Mutating a minibinder against gamma-crystallin N

This site on gamma-crystallin N, from jawed vertebrates, poses a problem of mixed chemistry. It consists mostly of loops, in which an aromatic ring and a proline lie among charged and polar side chains. A binder must cover the nonpolar surfaces while compensating any polar groups that it shields from water.

Target sequence: MSQYSGKIIFYEGKCFTGRKLEVFGDCDNFQDKGFMNRVNSIRVETGAWICYDHPDFKGQQYILERGEYPDFHRWNGHNDHMGSCKPVRMHGERYRLELFEGCNFTGQCMEFCEDCPFLQGRGWNKNCVNACKVYGDGAWVLYEEPNYRGRMYIVERGDYRSFNDWQSQSANIQSVRRVVNYF

Starting binder, 66 residues: RRRRSRRDSPEDQELVAAIEQVYRAVRAREGSPGYNAAEIVENMTRAELIIYLQFLRRRLRDLLRQ

Predicted starting complex, target first:
């Protein structure tokens, strides 16, 4: 556990009601803390957090940045299931992302230093993103739909040789944005 | 356009309706939960709506060939 990673509060009920769970670092299983796997609102007091609908950092991913989420639609969820979370560990002002058409960094590539709400609108003429490289200390969110909608995957500094490396089941990415609102 | 709603135009409304229809078909074949397509395209220009509709039609065609 890192003492400076942040603070996130999960609530059983909507609009910050019912039982709550306060988390300050990695939590690989909410049930180990005596909390049901039903979350209907969230407060992020500090940091940015990757939340997963299953224990052990598995399943659907959601980026939670500083602020209030009075219901699960605010984090683009479809249900109240959530079982693990961890803070985004790489922070910085330098954001540089390369997307690749093919696995192992092959085929067409495109570089991003700013948010892109629609890859095809910027000239990405492929149906797929199969690899990426993240440079600098700033993290990125890859979204399956334009306008930062749909399933999302958080990537941090390093190399992702295939979409499986960001825990996706497909190569469908249509928008990307920077993780912001750190402390 | 300077209006509060960018979807006052019948042409834009028809583009969004077409996108919603094709989007729904694509998501059904992918077995994925549906999203509100209007929210997905809310800030797109007319040119971007056309590009996205063409992209969705290509994706659907590809899914039908798998």
């Amino acid at each position: 556990m890192s003492q400076y990673s942040g603070k996130i509060i999960f609530y059983e009920g909507k609009c910050f009601t019912g039982r709550k769970l306060e988390v300050f670092g990695d939590c690989d299983n909410f049930q180990d803390k005596g909390f049901m796997n039903r979350v209907n609102s969230i407060r992020v007091e500090t940091g940015a957090w990757i939340c997963y609908d299953h224990p052990d950092f598995k399943g659907q991913q959601y980026i939670l940045e500083r602020g209030e989420y009075p219901d699960f639609h605010r984090w683009n969820g479809h249900n109240d299931h959530m079982g693990s979370c961890k803070p985004v560990r790489m922070h910085g002002e330098r954001y540089r992302l390369e997307l690749f058409e093919g696995c192992n960094f092959t085929g067409q590539c495109m570089e991003f230093c700013e948010d892109c709400p629609f890859l095809q609108g910027r000239g990405w003429n492929k149906n797929c993103v199969n690899a990426c490289k993240v440079y600098g200390d700033g993290a990125w969110v890859l979204y399956e739909e334009p306008n930062y909608r749909g399933r999302m995957y958080i990537v941090e500094r390093g190399d992702y040789r295939s979409f499986n490396d960001w825990q996706s089941q497909s190569a469908n990415i249509q928008s990307v944005r920077r993780v912001v609102n750190y402390f | 356009r300077r209006r509060r709603s960018r979807r006052d135009s019948p042409e834009d409304q028809e583009l969004v309706a077409a996108i919603e229809q094709v989007y729904r078909a694509v998501r059904a074949r992918e077995g994925s939960p549906g999203y509100n397509a209007a929210e997905i395209v809310e800030n797109m220009t007319r040119a971007e709506l056309i590009i996205y509709l063409q992209f969705l039609r290509r994706r659907l065609r590809d899914l039908l060939r798998q």

The structures are predictions, and every statement about binding is inferred from them without experimental measurement. Each round mutates the working design, the best binder so far, and is judged against it.

In the starting model, helix 1 of the binder reaches target E145, and the following loop touches target H78. Helix 2 lies along target residues E145 to R149, while helix 3 runs across target F118, Q120 and N172.

Round 1. Y23D is predicted to weaken binding greatly. In helix 1, binder Y23 lies against target E145 and hydrogen bonds to it, whereas the mutant yields no reliable complex. Aspartate removes the ring and brings negative charge toward a carboxylate, and both changes probably hurt.

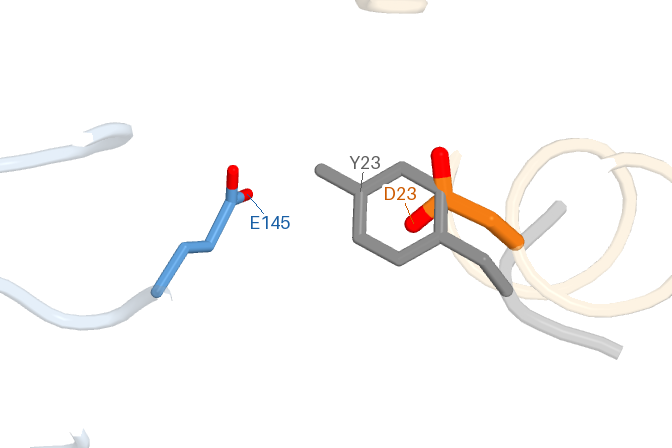
Y23D beside target E145, with the old side chain gray, the new one orange and target residues blue. Throughout, dashed lines are the polar contacts of just the one model drawn; the text follows the consensus of the predictions, so the two can differ.

Round 2. E30Q is predicted to be harmless but brings no gain. Binder E30, in helix 1, only grazes target N172, and the glutamine makes no lasting contact, although binder R59 gains a hydrogen bond to N172. The charge at this peripheral position appears to matter little here, and E30 stays.

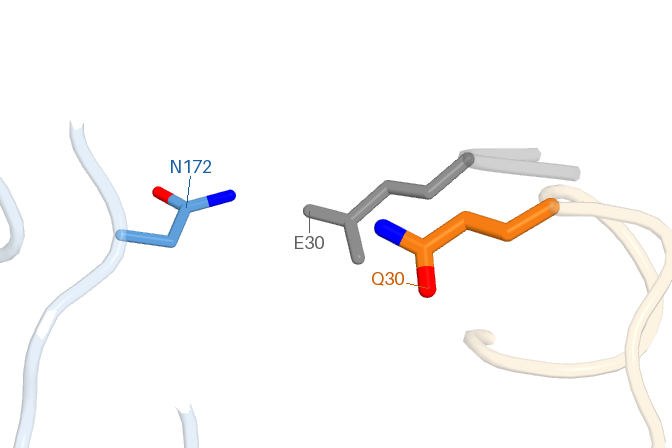
E30Q with target N172.

Round 3. Y52F underperforms in silico. Binder Y52, in helix 3, rests on target F118 and P146, but the phenylalanine variant cannot be placed with confidence. Only the hydroxyl has been removed, which suggests that this position needs a polar tip as well as a ring.

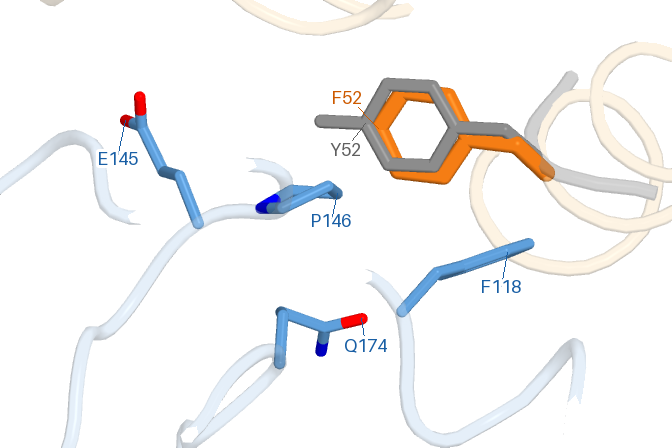
Y52F among target F118, E145, P146 and Q174.

Round 4. With R27A, predicted binding is weaker. Binder R27 forms a salt bridge from helix 1 to target E145, and the alanine variant has no dependable binding mode. The likely cost is leaving that carboxylate without a positive partner.

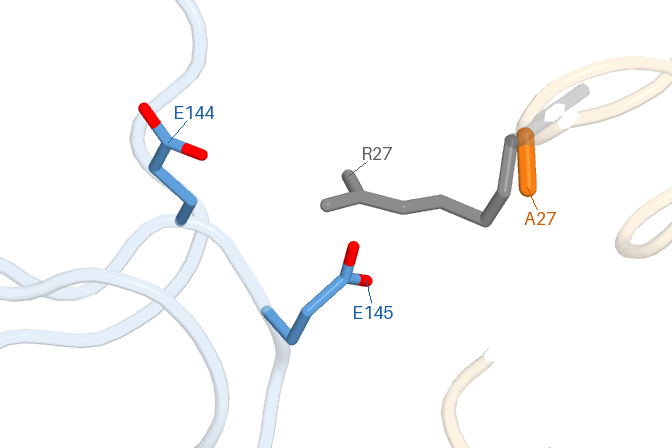
R27A near target E144 and E145.

Round 5. The calculation strongly disfavors M44P. From the loop between helices 2 and 3, binder M44 contacts target F118 and P146; with proline, the placement of the binder becomes uncertain. Proline lacks methionine's nonpolar reach and also restricts the backbone, so either effect could be responsible.

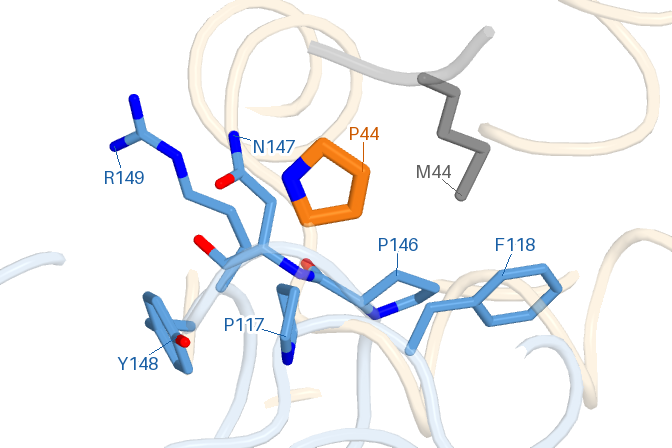
M44P overlaid on the working design's pose, with target F118, P146 and neighboring residues.

Round 6. E48A is predicted to be very harmful. Although charged, binder E48 in helix 3 packs against target F118, presumably through its methylene groups. The alanine variant gives no credible complex, perhaps because a methyl group covers too little of the ring or because the carboxylate also contributes.

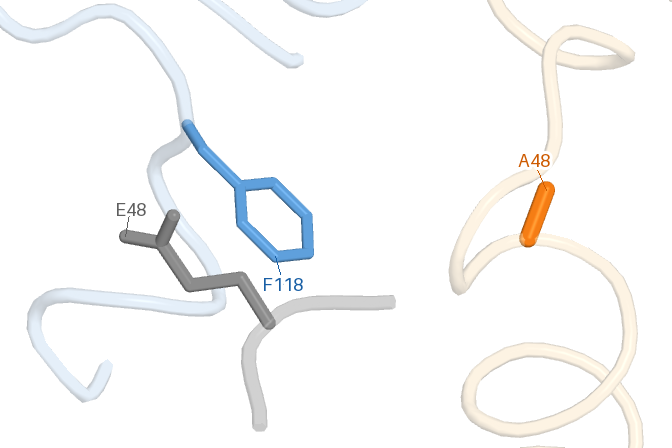
E48A overlaid on the working design's pose, beside target F118.

Round 7. E39P underperforms by a wide margin in silico. Binder E39, in helix 2, makes a backbone hydrogen bond to target N147, and no trustworthy pose emerges after the mutation. Proline has no amide hydrogen and tends to distort helices, so it plausibly disturbs the backbone geometry behind this contact.

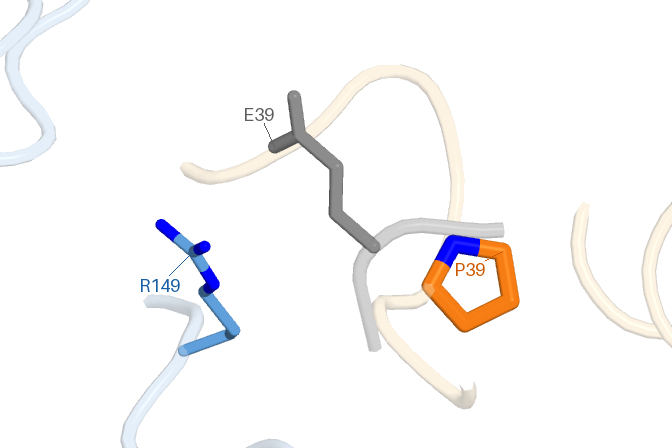
E39P overlaid on the working design's pose, near target R149.

Round 8. I40A leaves predicted binding about the same. Binder I40, in helix 2, sits against target E145, P146 and R149, while alanine merely brushes these residues and N147. Binder E39 now leans on target R149, and binder Y35 loses touch with target G150. Isoleucine seems to add little that the neighbors cannot make up for, but the mutation offers no advantage, and the starting binder remains the working design.

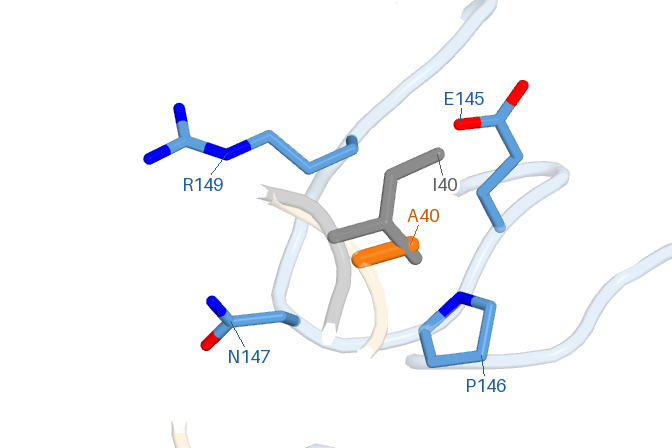
I40A with target E145, P146, N147 and R149.

Round 9. For Y52E, predicted binding is much weaker. The tyrosine ring that covers target F118 and P146 gives way to a carboxylate, and the modelled complex is no longer reliable. Glutamate suits these nonpolar surfaces poorly and may repel target E145. Together with round 3, this suggests that neither a ring nor polarity is sufficient alone.

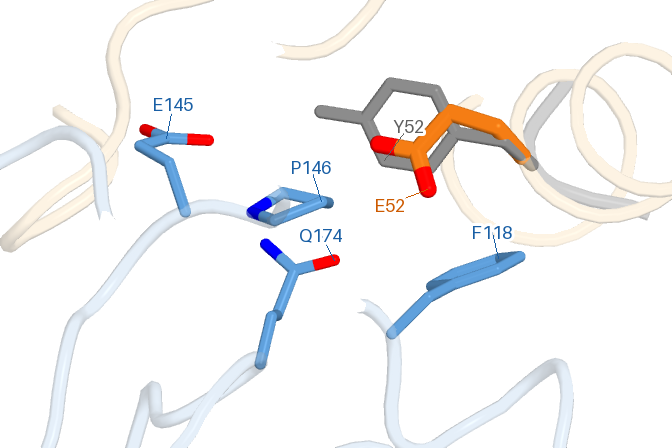
Y52E overlaid on the working design's pose, among target F118, E145, P146 and Q174.

Round 10. F55V is predicted to strengthen binding. In helix 3, binder F55 touches target Q120, N127 and Q174, of which valine retains only Q120. Binder R58 now packs against target N127, and binder R59 takes over the salt bridge to target E145 from binder R27. Binder E30 also comes close to E145, a pairing of like charges. Removing a bulky ring from this polar patch may let the helix 3 arginines settle in, outweighing that repulsion. F55V enters the working design.

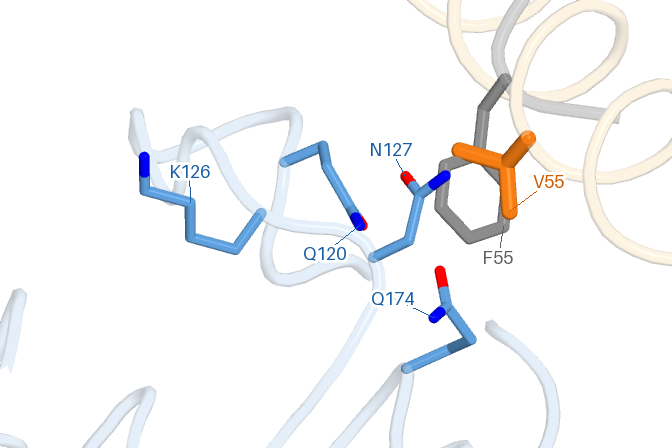
F55V with target Q120, K126, N127 and Q174.

Round 11. I40M outperforms the working design in silico and is carried forward. Methionine meets the same target residues as isoleucine, E145, P146 and R149, while binder Y35 loses a hydrogen bond to the backbone of target N76. The contacts do not explain the gain. Since alanine was tolerated earlier, a flexible, unbranched chain may simply fit better than isoleucine does.

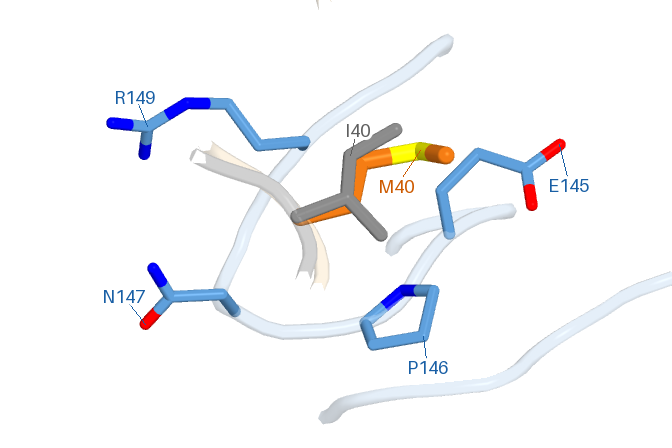
I40M with target E145, P146, N147 and R149.

Round 12. E39D is predicted to be helpful. By this stage, binder E39 has a salt bridge to target R149 as well as its backbone hydrogen bond to target N147. Aspartate keeps the backbone bond but gives up the salt bridge, so the contacts offer no clear reason for the improvement. Alongside the proline result, this suggests that the backbone interaction matters more than the ion pair. The working design now carries E39D/I40M/F55V.

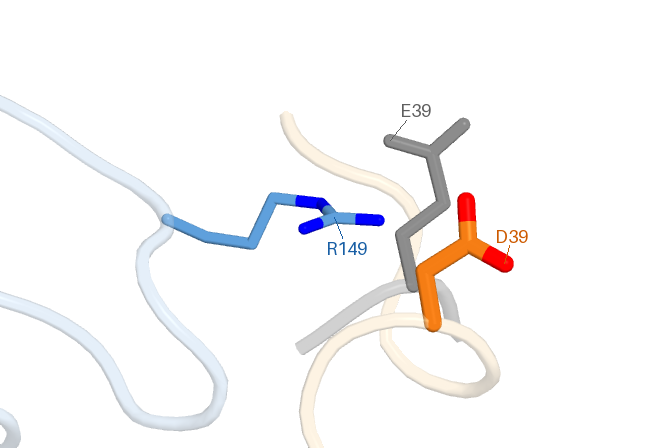
E39D near target R149.

Round 13. L64R is disfavored by the calculation. Neither leucine nor arginine at this binder position, near the end of helix 3, makes steady contact with the target. Any effect is presumably indirect, perhaps from adding charge to an already arginine-rich helix, and L64 is retained.

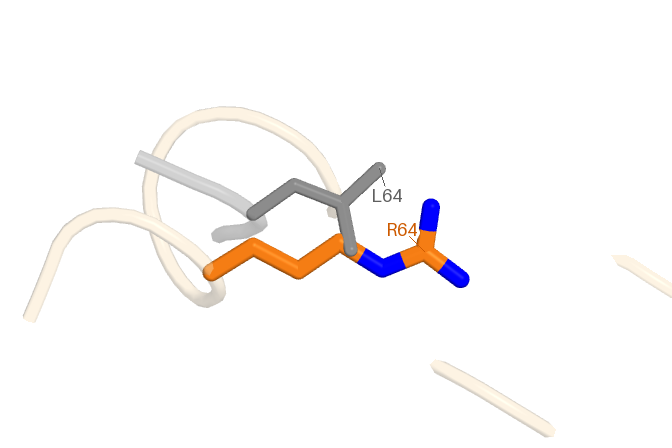
L64R, with no target residue close enough to be drawn.

Round 14. Y23S is predicted to weaken binding. Binder Y23 still lies against target E145, whereas serine makes no persistent target contact. Helix 2 also rearranges: backbone hydrogen bonding to target N147 passes from binder D39 to M40 and E42, and M40 leaves target P146. Serine and aspartate both lack the ring, which points to a need for its bulk beside E145.

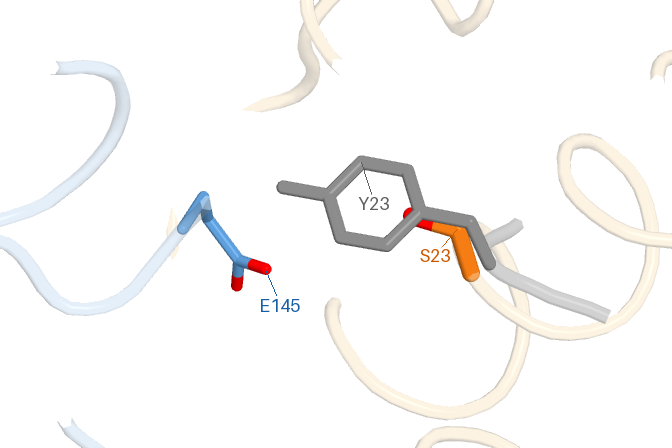
Y23S beside target E145.

Round 15. R59M is predicted to be highly harmful. Binder R59, in helix 3, pairs with target E145 and rests against target N172, while methionine only skims target N127, N172 and Q174. Binder E30 loses its hydrogen bond to N172, and binder P33 and E48 lose contact with target H78 and G121, respectively. Methionine offers length without charge, so the missing salt bridge is the likely cause, echoing round 4.

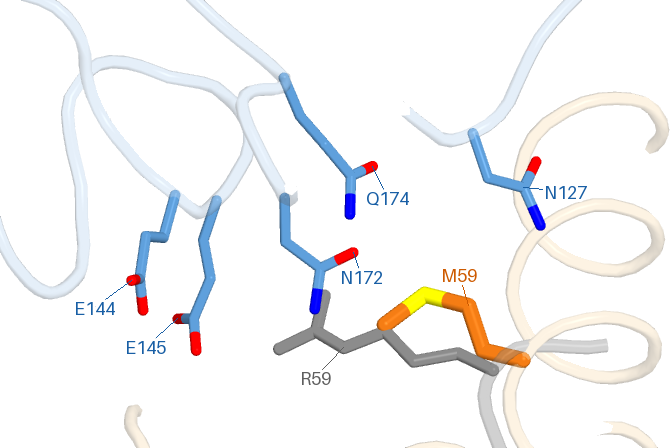
R59M among target N127, E144, E145, N172 and Q174.

Round 16. Predicted binding is far weaker with E48Y. Binder E48 now contacts target G121 as well as F118, and the tyrosine variant finds no convincing pose. An aromatic side chain might seem a natural partner for F118, but it may be too bulky here. Given the alanine result, the position appears to need glutamate's shape, its charge or both.

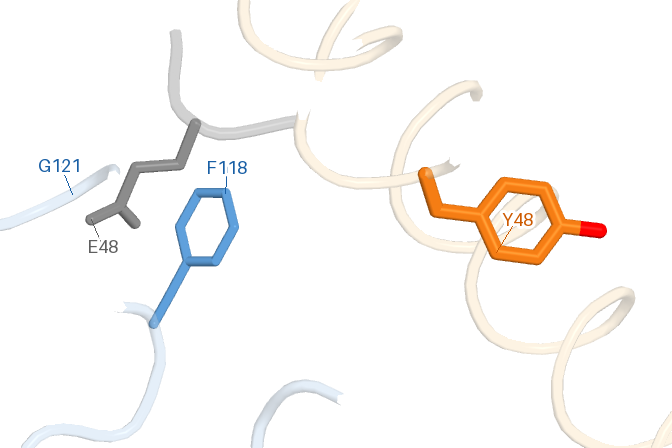
E48Y overlaid on the working design's pose, with target F118 and G121.

The best design overall is E39D/I40M/F55V, reached in round 12. Its interface is modelled with confidence, and its predicted binding is much stronger than that of the starting binder.

Final binder: RRRRSRRDSPEDQELVAAIEQVYRAVRAREGSPGYNAADMVENMTRAELIIYLQVLRRRLRDLLRQ

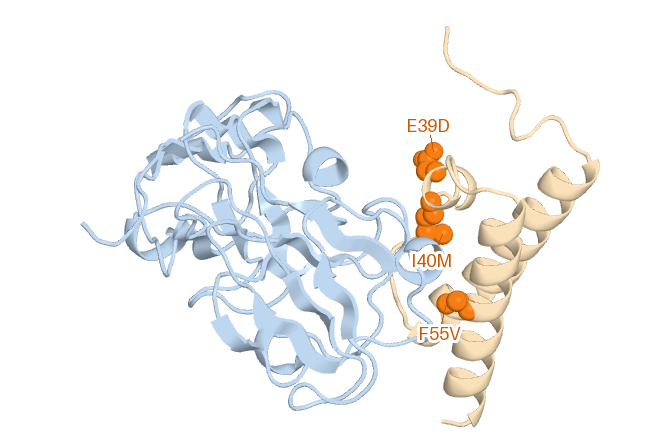
The whole final complex, with the target pale blue, the binder pale orange and side chains that differ from the start as orange spheres.

The predictions favor a binder that covers target F118 and P146 while supplying partners for target E145. Binder M44 and Y52 contact both nonpolar residues, and E48 and the untested I51 add to the packing on F118. Position 52 favors a full tyrosine, whose hydroxyl can donate the hydrogen bond to E145 seen in the final model. That carboxylate also calls for the ring of binder Y23 and an arginine partner, supplied first by R27 and finally by R59.

Nearby, the calculations prefer a small nonpolar side chain at binder position 55, flexible methionine at 40, and aspartate at 39 with its backbone bonded to target N147. They disfavor proline at 39 or 44, acidic replacements for either interface tyrosine tested, alanine or tyrosine at 48, arginine at 64, and removal of whichever arginine pairs with target E145.